Client: The target is a group-specific protein from Bacillus, possibly just one domain of it: MVQDNYDLLCLGGMLKDLKEDKKQELWIVGNNLKYSEETWKRIKNHFGTTHVIPRFISNSSFSLDGLNPMNARIILLDTWWQNKNAVNLLKSFIPLARQCRQISNI

The starting minibinder is: SPEERARDLVRRALRIQRVAAAKKRNHPEQAPDPENLRELLRVMLAEAAPYVPPELVRRLERAIREVQ

In silico complex, binder last:
Amino acid sequence: MVQDNYDLLCLGGMLKDLKEDKKQELWIVGNNLKYSEETWKRIKNHFGTTHVIPRFISNSSFSLDGLNPMNARIILLDTWWQNKNAVNLLKSFIPLARQCRQISNI
Amino acid sequence: SPEERARDLVRRALRIQRVAAAKKRNHPEQAPDPENLRELLRVMLAEAAPYVPPELVRRLERAIREVQ
Repeated sequence: MVQDNYDLLCLGGMLKDLKEDKKQELWIVGNNLKYSEETWKRIKNHFGTTHVIPRFISNSSFSLDGLNPMNARIILLDTWWQNKNAVNLLKSFIPLARQCRQISNI
Repeated sequence: SPEERARDLVRRALRIQRVAAAKKRNHPEQAPDPENLRELLRVMLAEAAPYVPPELVRRLERAIREVQ
């Protein structure tokens, strides 16, 4: 993928920050839970990190209920726009999040 | 720059519409709800519109109307 090296640098920095501040959370948004989990496995294989436990935003209409974005770093996968929560994320969560990045397929 | 980010947002929105149309044709059972997709693209347009040429706004408005 044309932007793979830039995406990897951004992910590396984000994962380092998450190790240093345990109050922050990593949120991963793909089209569904399975794709998001599979993509996270590829990310883990690349960086070897075992200390970051992400929250996966599933396709359930209630997946965002009760979540606070103020300490969230959000990764939007290439399929994020297919998630039923995409509009709510874009309108109500991403503007308040600590960070949001869209990445290409890893 | 905000102009570069807005142009990128429009390009991504237009790509999303093209990919969604292909998914509707090829795998309609997996296609997203059309009104949900239109709403997503409208939010993207509203964020980008102040920073892009009007021609790009019109292109994305047309793409939104074509969502099925």

Consultant: None of these binders has been made or tested, so the structures and binding effects are all predictions.

Client: How would you characterise the impact of p.Asn36His with p.Glu47Ala on the bound state?

Consultant: It is predicted to be stabilised. In the binder's second helix, Asn36 only grazes the target, whereas His36 hydrogen-bonds to the backbone of target Asn83 and rests against Lys84. Ala47 gives up a faint contact with target Leu90. The new bond may explain the gain, though neither edit is isolated. This variant becomes the template, the design that further edits build on.

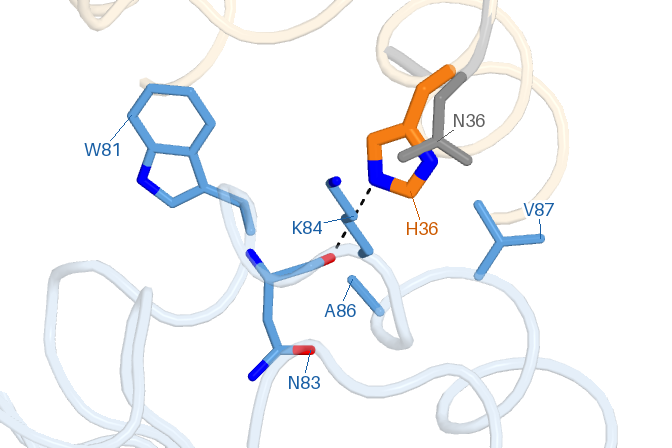
The p.Asn36His edit beside target Asn83 and Lys84, with the old side chain gray, the new one orange and target residues blue. Throughout, dashed lines are the polar contacts of just the one model drawn; some don't hold up in repeat predictions, and the text doesn't count them.

Client: True or false: the variant with p.Ala20Tyr and p.Lys23Ala binds less tightly than the template.

Consultant: True, as predicted, and no reliable pose emerges. In the template's first helix, Ala20 lies against target Trp81 and Lys23 brushes Gln82. Tyrosine may be too bulky for the space alanine fills.

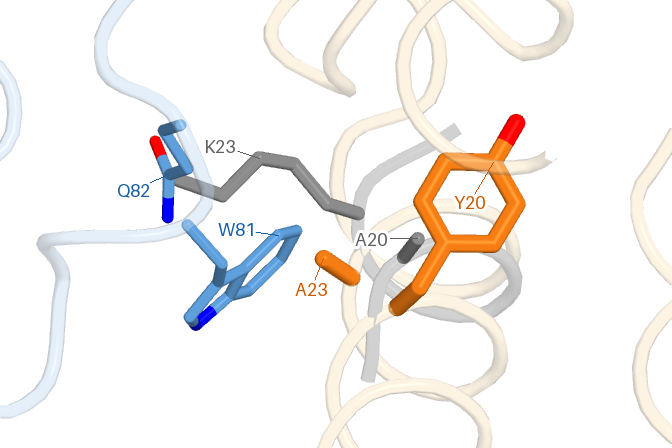
The p.Ala20Tyr and p.Lys23Ala edits near target Trp81 and Gln82.

Client: Describe how the variant with p.Ala20Val and p.Lys23Glu binds compared with the template.

Consultant: It is expected to bind far more weakly, again without a trustworthy placement. Even valine may crowd target Trp81, although the charge reversal at binder position 23 could contribute.

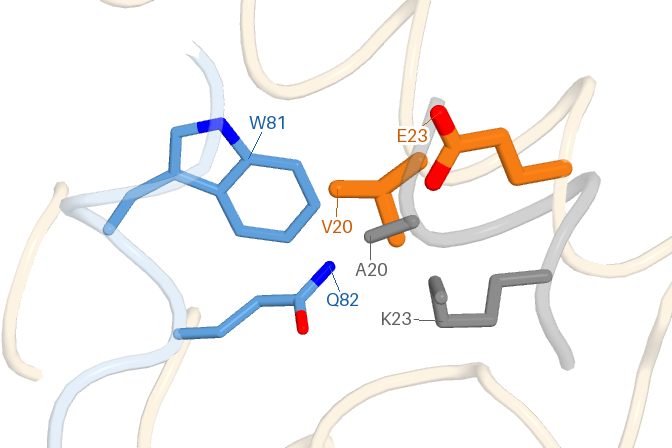
The p.Ala20Val and p.Lys23Glu edits near target Trp81 and Gln82.

Client: Does p.Arg12Ala with p.His36Asp improve binding?

Consultant: No, the prediction is a large regression, with no dependable pose. The edits remove two hydrogen-bonding side chains: Arg12 in the first helix, which reaches target Gln102, and His36, which reaches target Asn83. Either loss could matter.

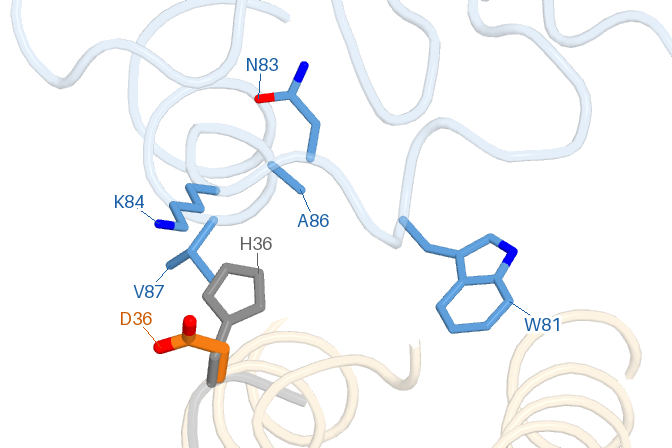
The p.His36Asp edit near target Asn83 and Lys84, with the variant overlaid on the earlier design's pose.

Client: What do p.Val19Leu and p.Val43Tyr do to the strength of the complex?

Consultant: They are predicted to weaken it. Like the valines they replace, Leu19 meets target Trp81, and Tyr43 meets target Leu90 and Lys91. The extra bulk finds no new partners and perhaps fits less comfortably.

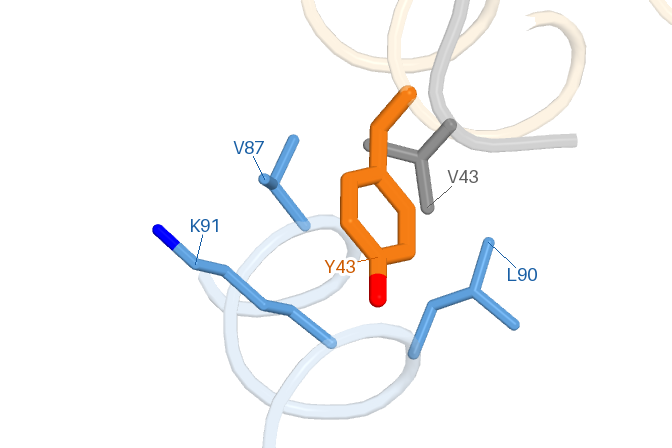
The p.Val43Tyr edit beside target Leu90 and Lys91.

Client: How does p.Arg12Gln affect the bound state?

Consultant: It stabilises the modelled complex. Gln12 keeps arginine's contact and hydrogen bond with target Gln102 and adds a bond to target Trp80. Its shorter, neutral side chain, able to donate and accept hydrogen bonds, plausibly suits this spot better. This is the new template.

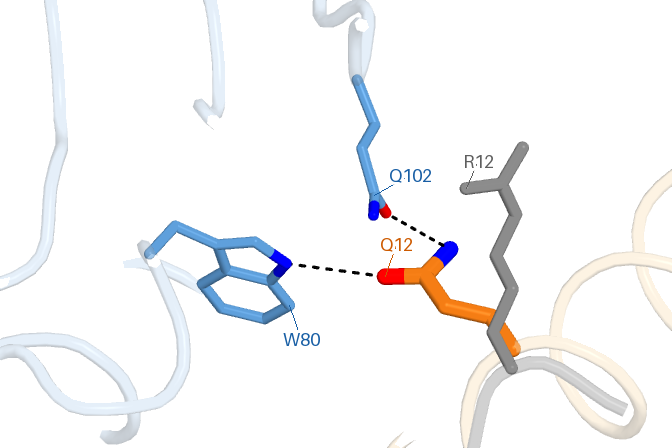
The p.Arg12Gln edit beside target Trp80 and Gln102.

Client: True or false: the p.His36Glu variant binds less tightly than the template.

Consultant: True, it is predicted to bind far less tightly, and its placement is uncertain. An acid near target Lys84 might look attractive, but a carboxylate cannot donate a hydrogen bond to a backbone carbonyl, as histidine may do at target Asn83. That would fit the aspartate variant too.

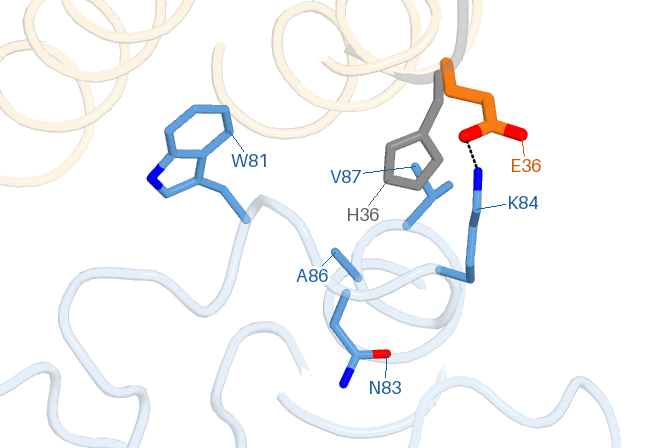
The p.His36Glu edit near target Asn83 and Lys84.

Client: How does the variant with p.Gln30Met and p.Leu40Phe compare?

Consultant: Its predicted binding is far weaker, with no convincing pose. Gln30, in a binder loop, only skims target Gln82, while Leu40 in the second helix nestles among target Trp80, Trp81, Ala86 and Val87. I suspect a rigid ring fits that hydrophobic site poorly.

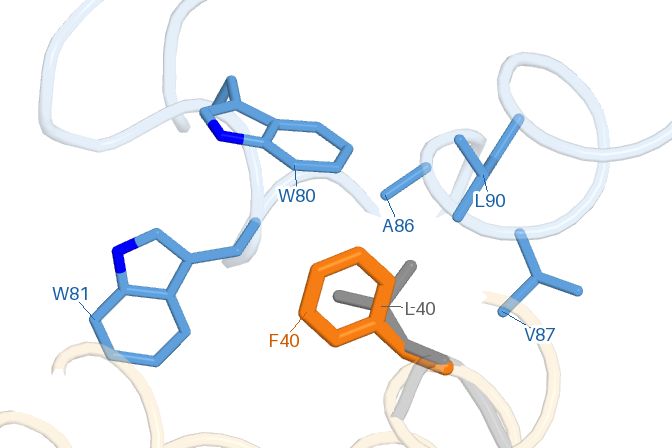
The p.Leu40Phe edit among target Trp80, Trp81, Ala86 and Val87, with the variant superimposed on the earlier design's pose.

Client: Is p.Lys23Glu with p.Glu39Asn an improvement?

Consultant: No, a predicted regression. Position 23 still just brushes target Gln82, while the shorter Asn39 keeps little of glutamate's contact with target Val87. Binder His36 gains a bond to the backbone of target Trp81, but binder Gln12 loses its bond to Trp80. The losses apparently outweigh the gain.

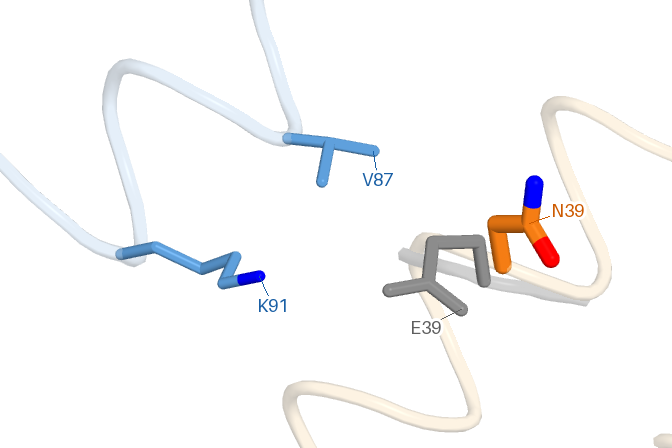
The p.Glu39Asn edit near target Val87 and Lys91.

Client: What does p.Val43Ile do to the strength of the complex?

Consultant: It weakens it in the prediction. Both residues lie against target Leu90 and Lys91, so the contacts don't explain the difference. Taken with the tyrosine variant, it suggests little room beyond valine.

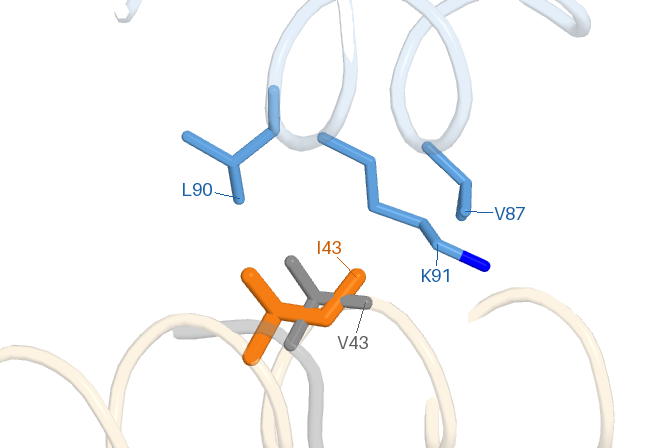
The p.Val43Ile edit beside target Leu90 and Lys91.

Client: What is the impact of p.Val19Ala with p.Lys23Leu on the bound state?

Consultant: It is computed to be more stable. Ala19 still reaches target Trp81, and Leu23 settles against target Gln82, which lysine hardly meets. Less bulk at one site and closer contact at the other may both help, even though binder Gln12 loses its bond to target Trp80. Both edits enter the template.

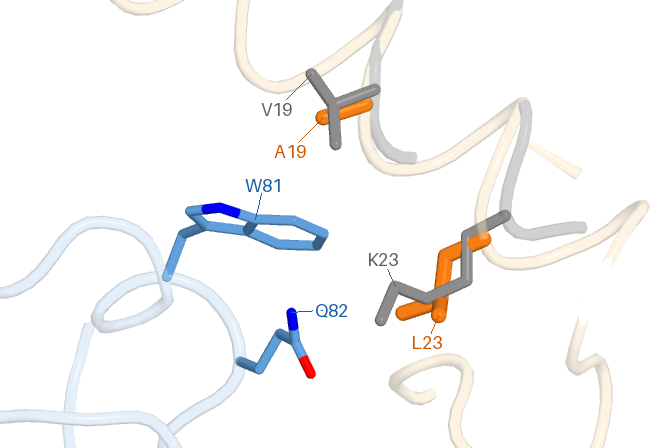
The p.Val19Ala and p.Lys23Leu edits beside target Trp81 and Gln82.

Client: True or false: the variant with p.Ile16Val and p.Glu39Asp binds less tightly than the template.

Consultant: False; predicted binding is roughly equal. Val16 preserves isoleucine's hydrophobic contact with target Trp81. Asp39 loses most contact with target Val87, while binder His36 gains a bond to the Trp81 backbone, perhaps compensating. The template stays as it is.

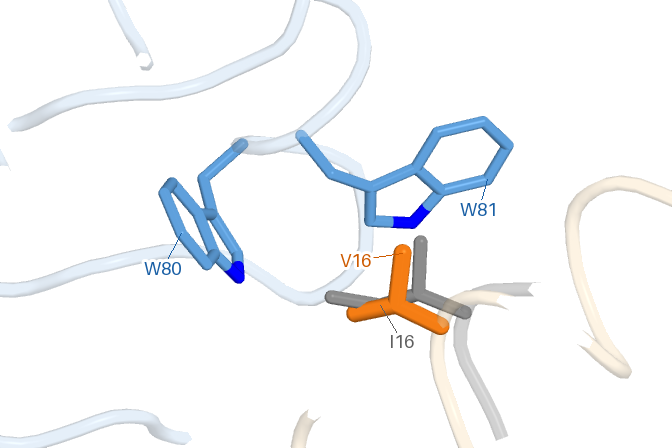
The p.Ile16Val edit near target Trp80 and Trp81.

Client: Describe how the variant with p.Leu23Gln and p.Leu40Phe binds.

Consultant: Far more weakly than the template, by prediction. Gln23 only grazes target Trp81 and Gln82, giving up leucine's closer contact. Phe40 keeps all of Leu40's partners, and binder Leu37 now meets target Trp81. The contacts hardly explain so large a drop, but both Phe40 variants fare badly, hinting at a poor fit.

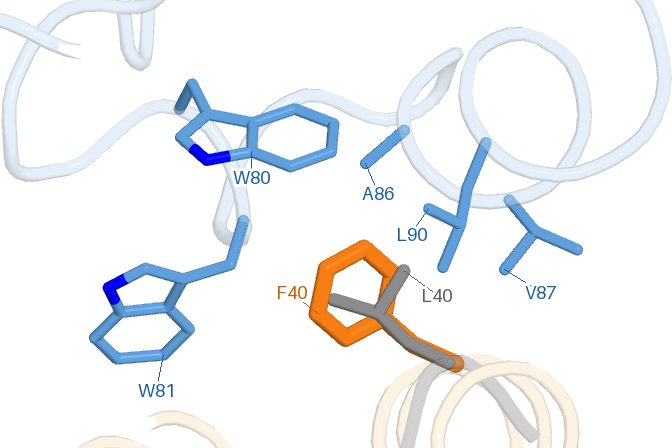
The p.Leu40Phe edit among target Trp80, Trp81, Ala86, Val87 and Leu90.

Client: Does p.Glu39Leu with p.Met44Ser represent an improvement?

Consultant: No, a large regression is predicted. Position 39 still lies against target Val87, and position 44, also in the second helix, still skims target Leu90, so the contacts leave this unexplained. Losing an acid near target Lys91 could matter, as could serine's lower helix propensity.

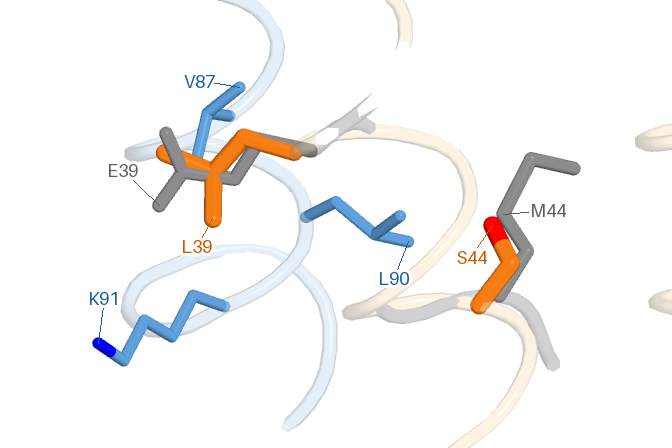
The p.Glu39Leu and p.Met44Ser edits near target Val87, Leu90 and Lys91.

Client: What do p.Leu23Phe and p.Leu40Asn do to the complex?

Consultant: They are expected to weaken it greatly, and no credible pose remains. Asparagine puts a polar amide where Leu40 meets the target's tryptophans and aliphatic residues, a likely penalty. Phe23 might also disturb the contact with target Gln82.

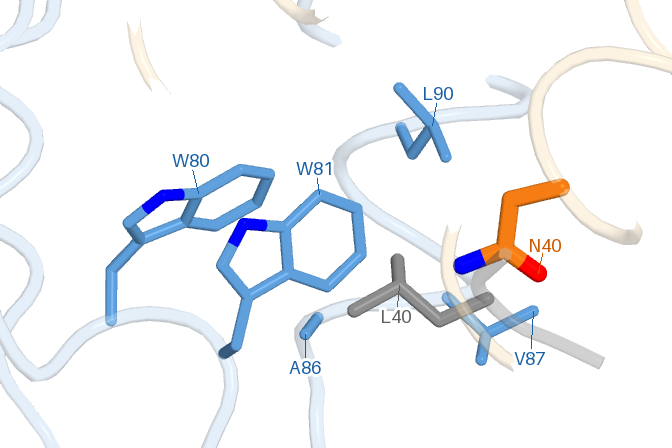
The p.Leu40Asn edit among target Trp80, Trp81, Ala86, Val87 and Leu90.

Client: How would you characterise the bound state with p.Ile16Asp and p.Glu39Ile?

Consultant: It is predicted to be strongly destabilised, with no well-defined pose. Aspartate replaces a hydrophobic contact against target Trp81 with a charge, which is probably costly. Ile39 also removes the acid beside target Val87, so the blame may be shared.

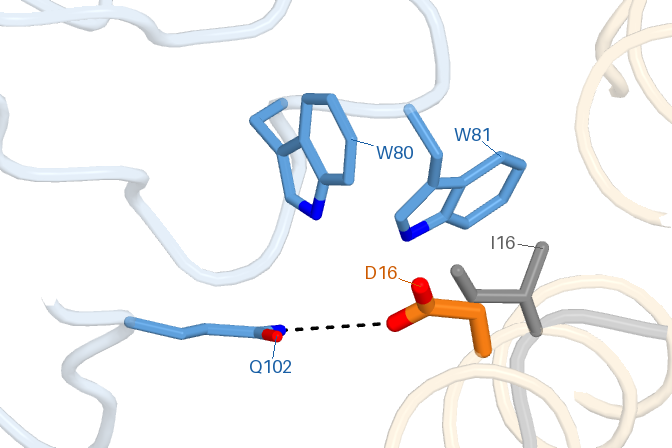
The p.Ile16Asp edit near target Trp80 and Trp81.

Client: True or false: the variant with p.Met44Phe and p.Ala47Met binds less tightly than the template.

Consultant: False; it is predicted to bind more tightly. Met44 only skims target Leu90 and Ala47 has no steady contact, whereas Phe44 presses against target Trp80 and Leu90, and Met47 also reaches Leu90. The wider hydrophobic contact seems to outweigh the lost bond between binder Gln12 and target Gln102. Both edits are kept.

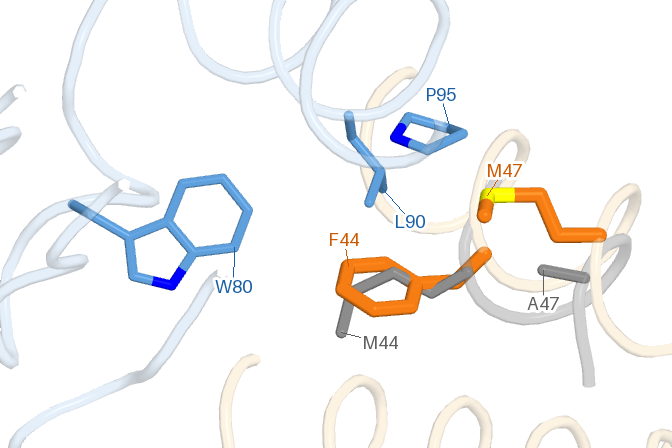
The p.Met44Phe and p.Ala47Met edits near target Trp80, Leu90 and Pro95.

Client: Which design is best overall?

Consultant: That last variant, which has a confidently modelled interface and is predicted to bind far better than the start. It carries p.Arg12Gln, p.Val19Ala, p.Lys23Leu, p.Asn36His, p.Met44Phe and p.Ala47Met.

Its sequence is: SPEERARDLVRQALRIQRAAAALKRNHPEQAPDPEHLRELLRVFLAMAAPYVPPELVRRLERAIREVQ

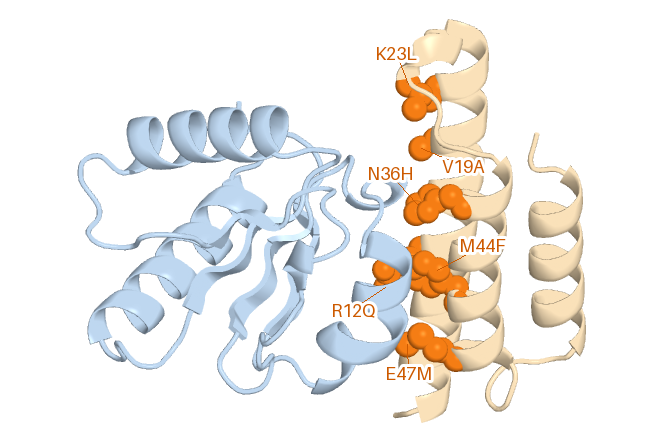
The whole final complex, with the target pale blue, the binder pale orange and side chains that differ from the start as orange spheres.

Client: What does this target want from a binder?

Consultant: The predictions favor hydrophobic side chains of the right size over the target's Trp80, Trp81, Val87 and Leu90. On the binder, that means isoleucine or perhaps valine at 16, alanines at 19 and 20, leucine at 40, valine at 43, and phenylalanine at 44 with methionine at 47. Binder Pro32 also rests on target Trp81 and Gln82.

Among polar residues, they favor His36, which bonds to the target backbone at Trp81 and Asn83, and an acid at binder position 39. Gln12 and Leu23 come from improved variants, though neither is a main contact in the final model.

The predictions argue against acids at binder positions 16 and 36, extra bulk at 20 and 43, and phenylalanine or asparagine at 40. Of these warnings, only Glu36 and Ile43 rest on single edits; the others are inferred from pairs.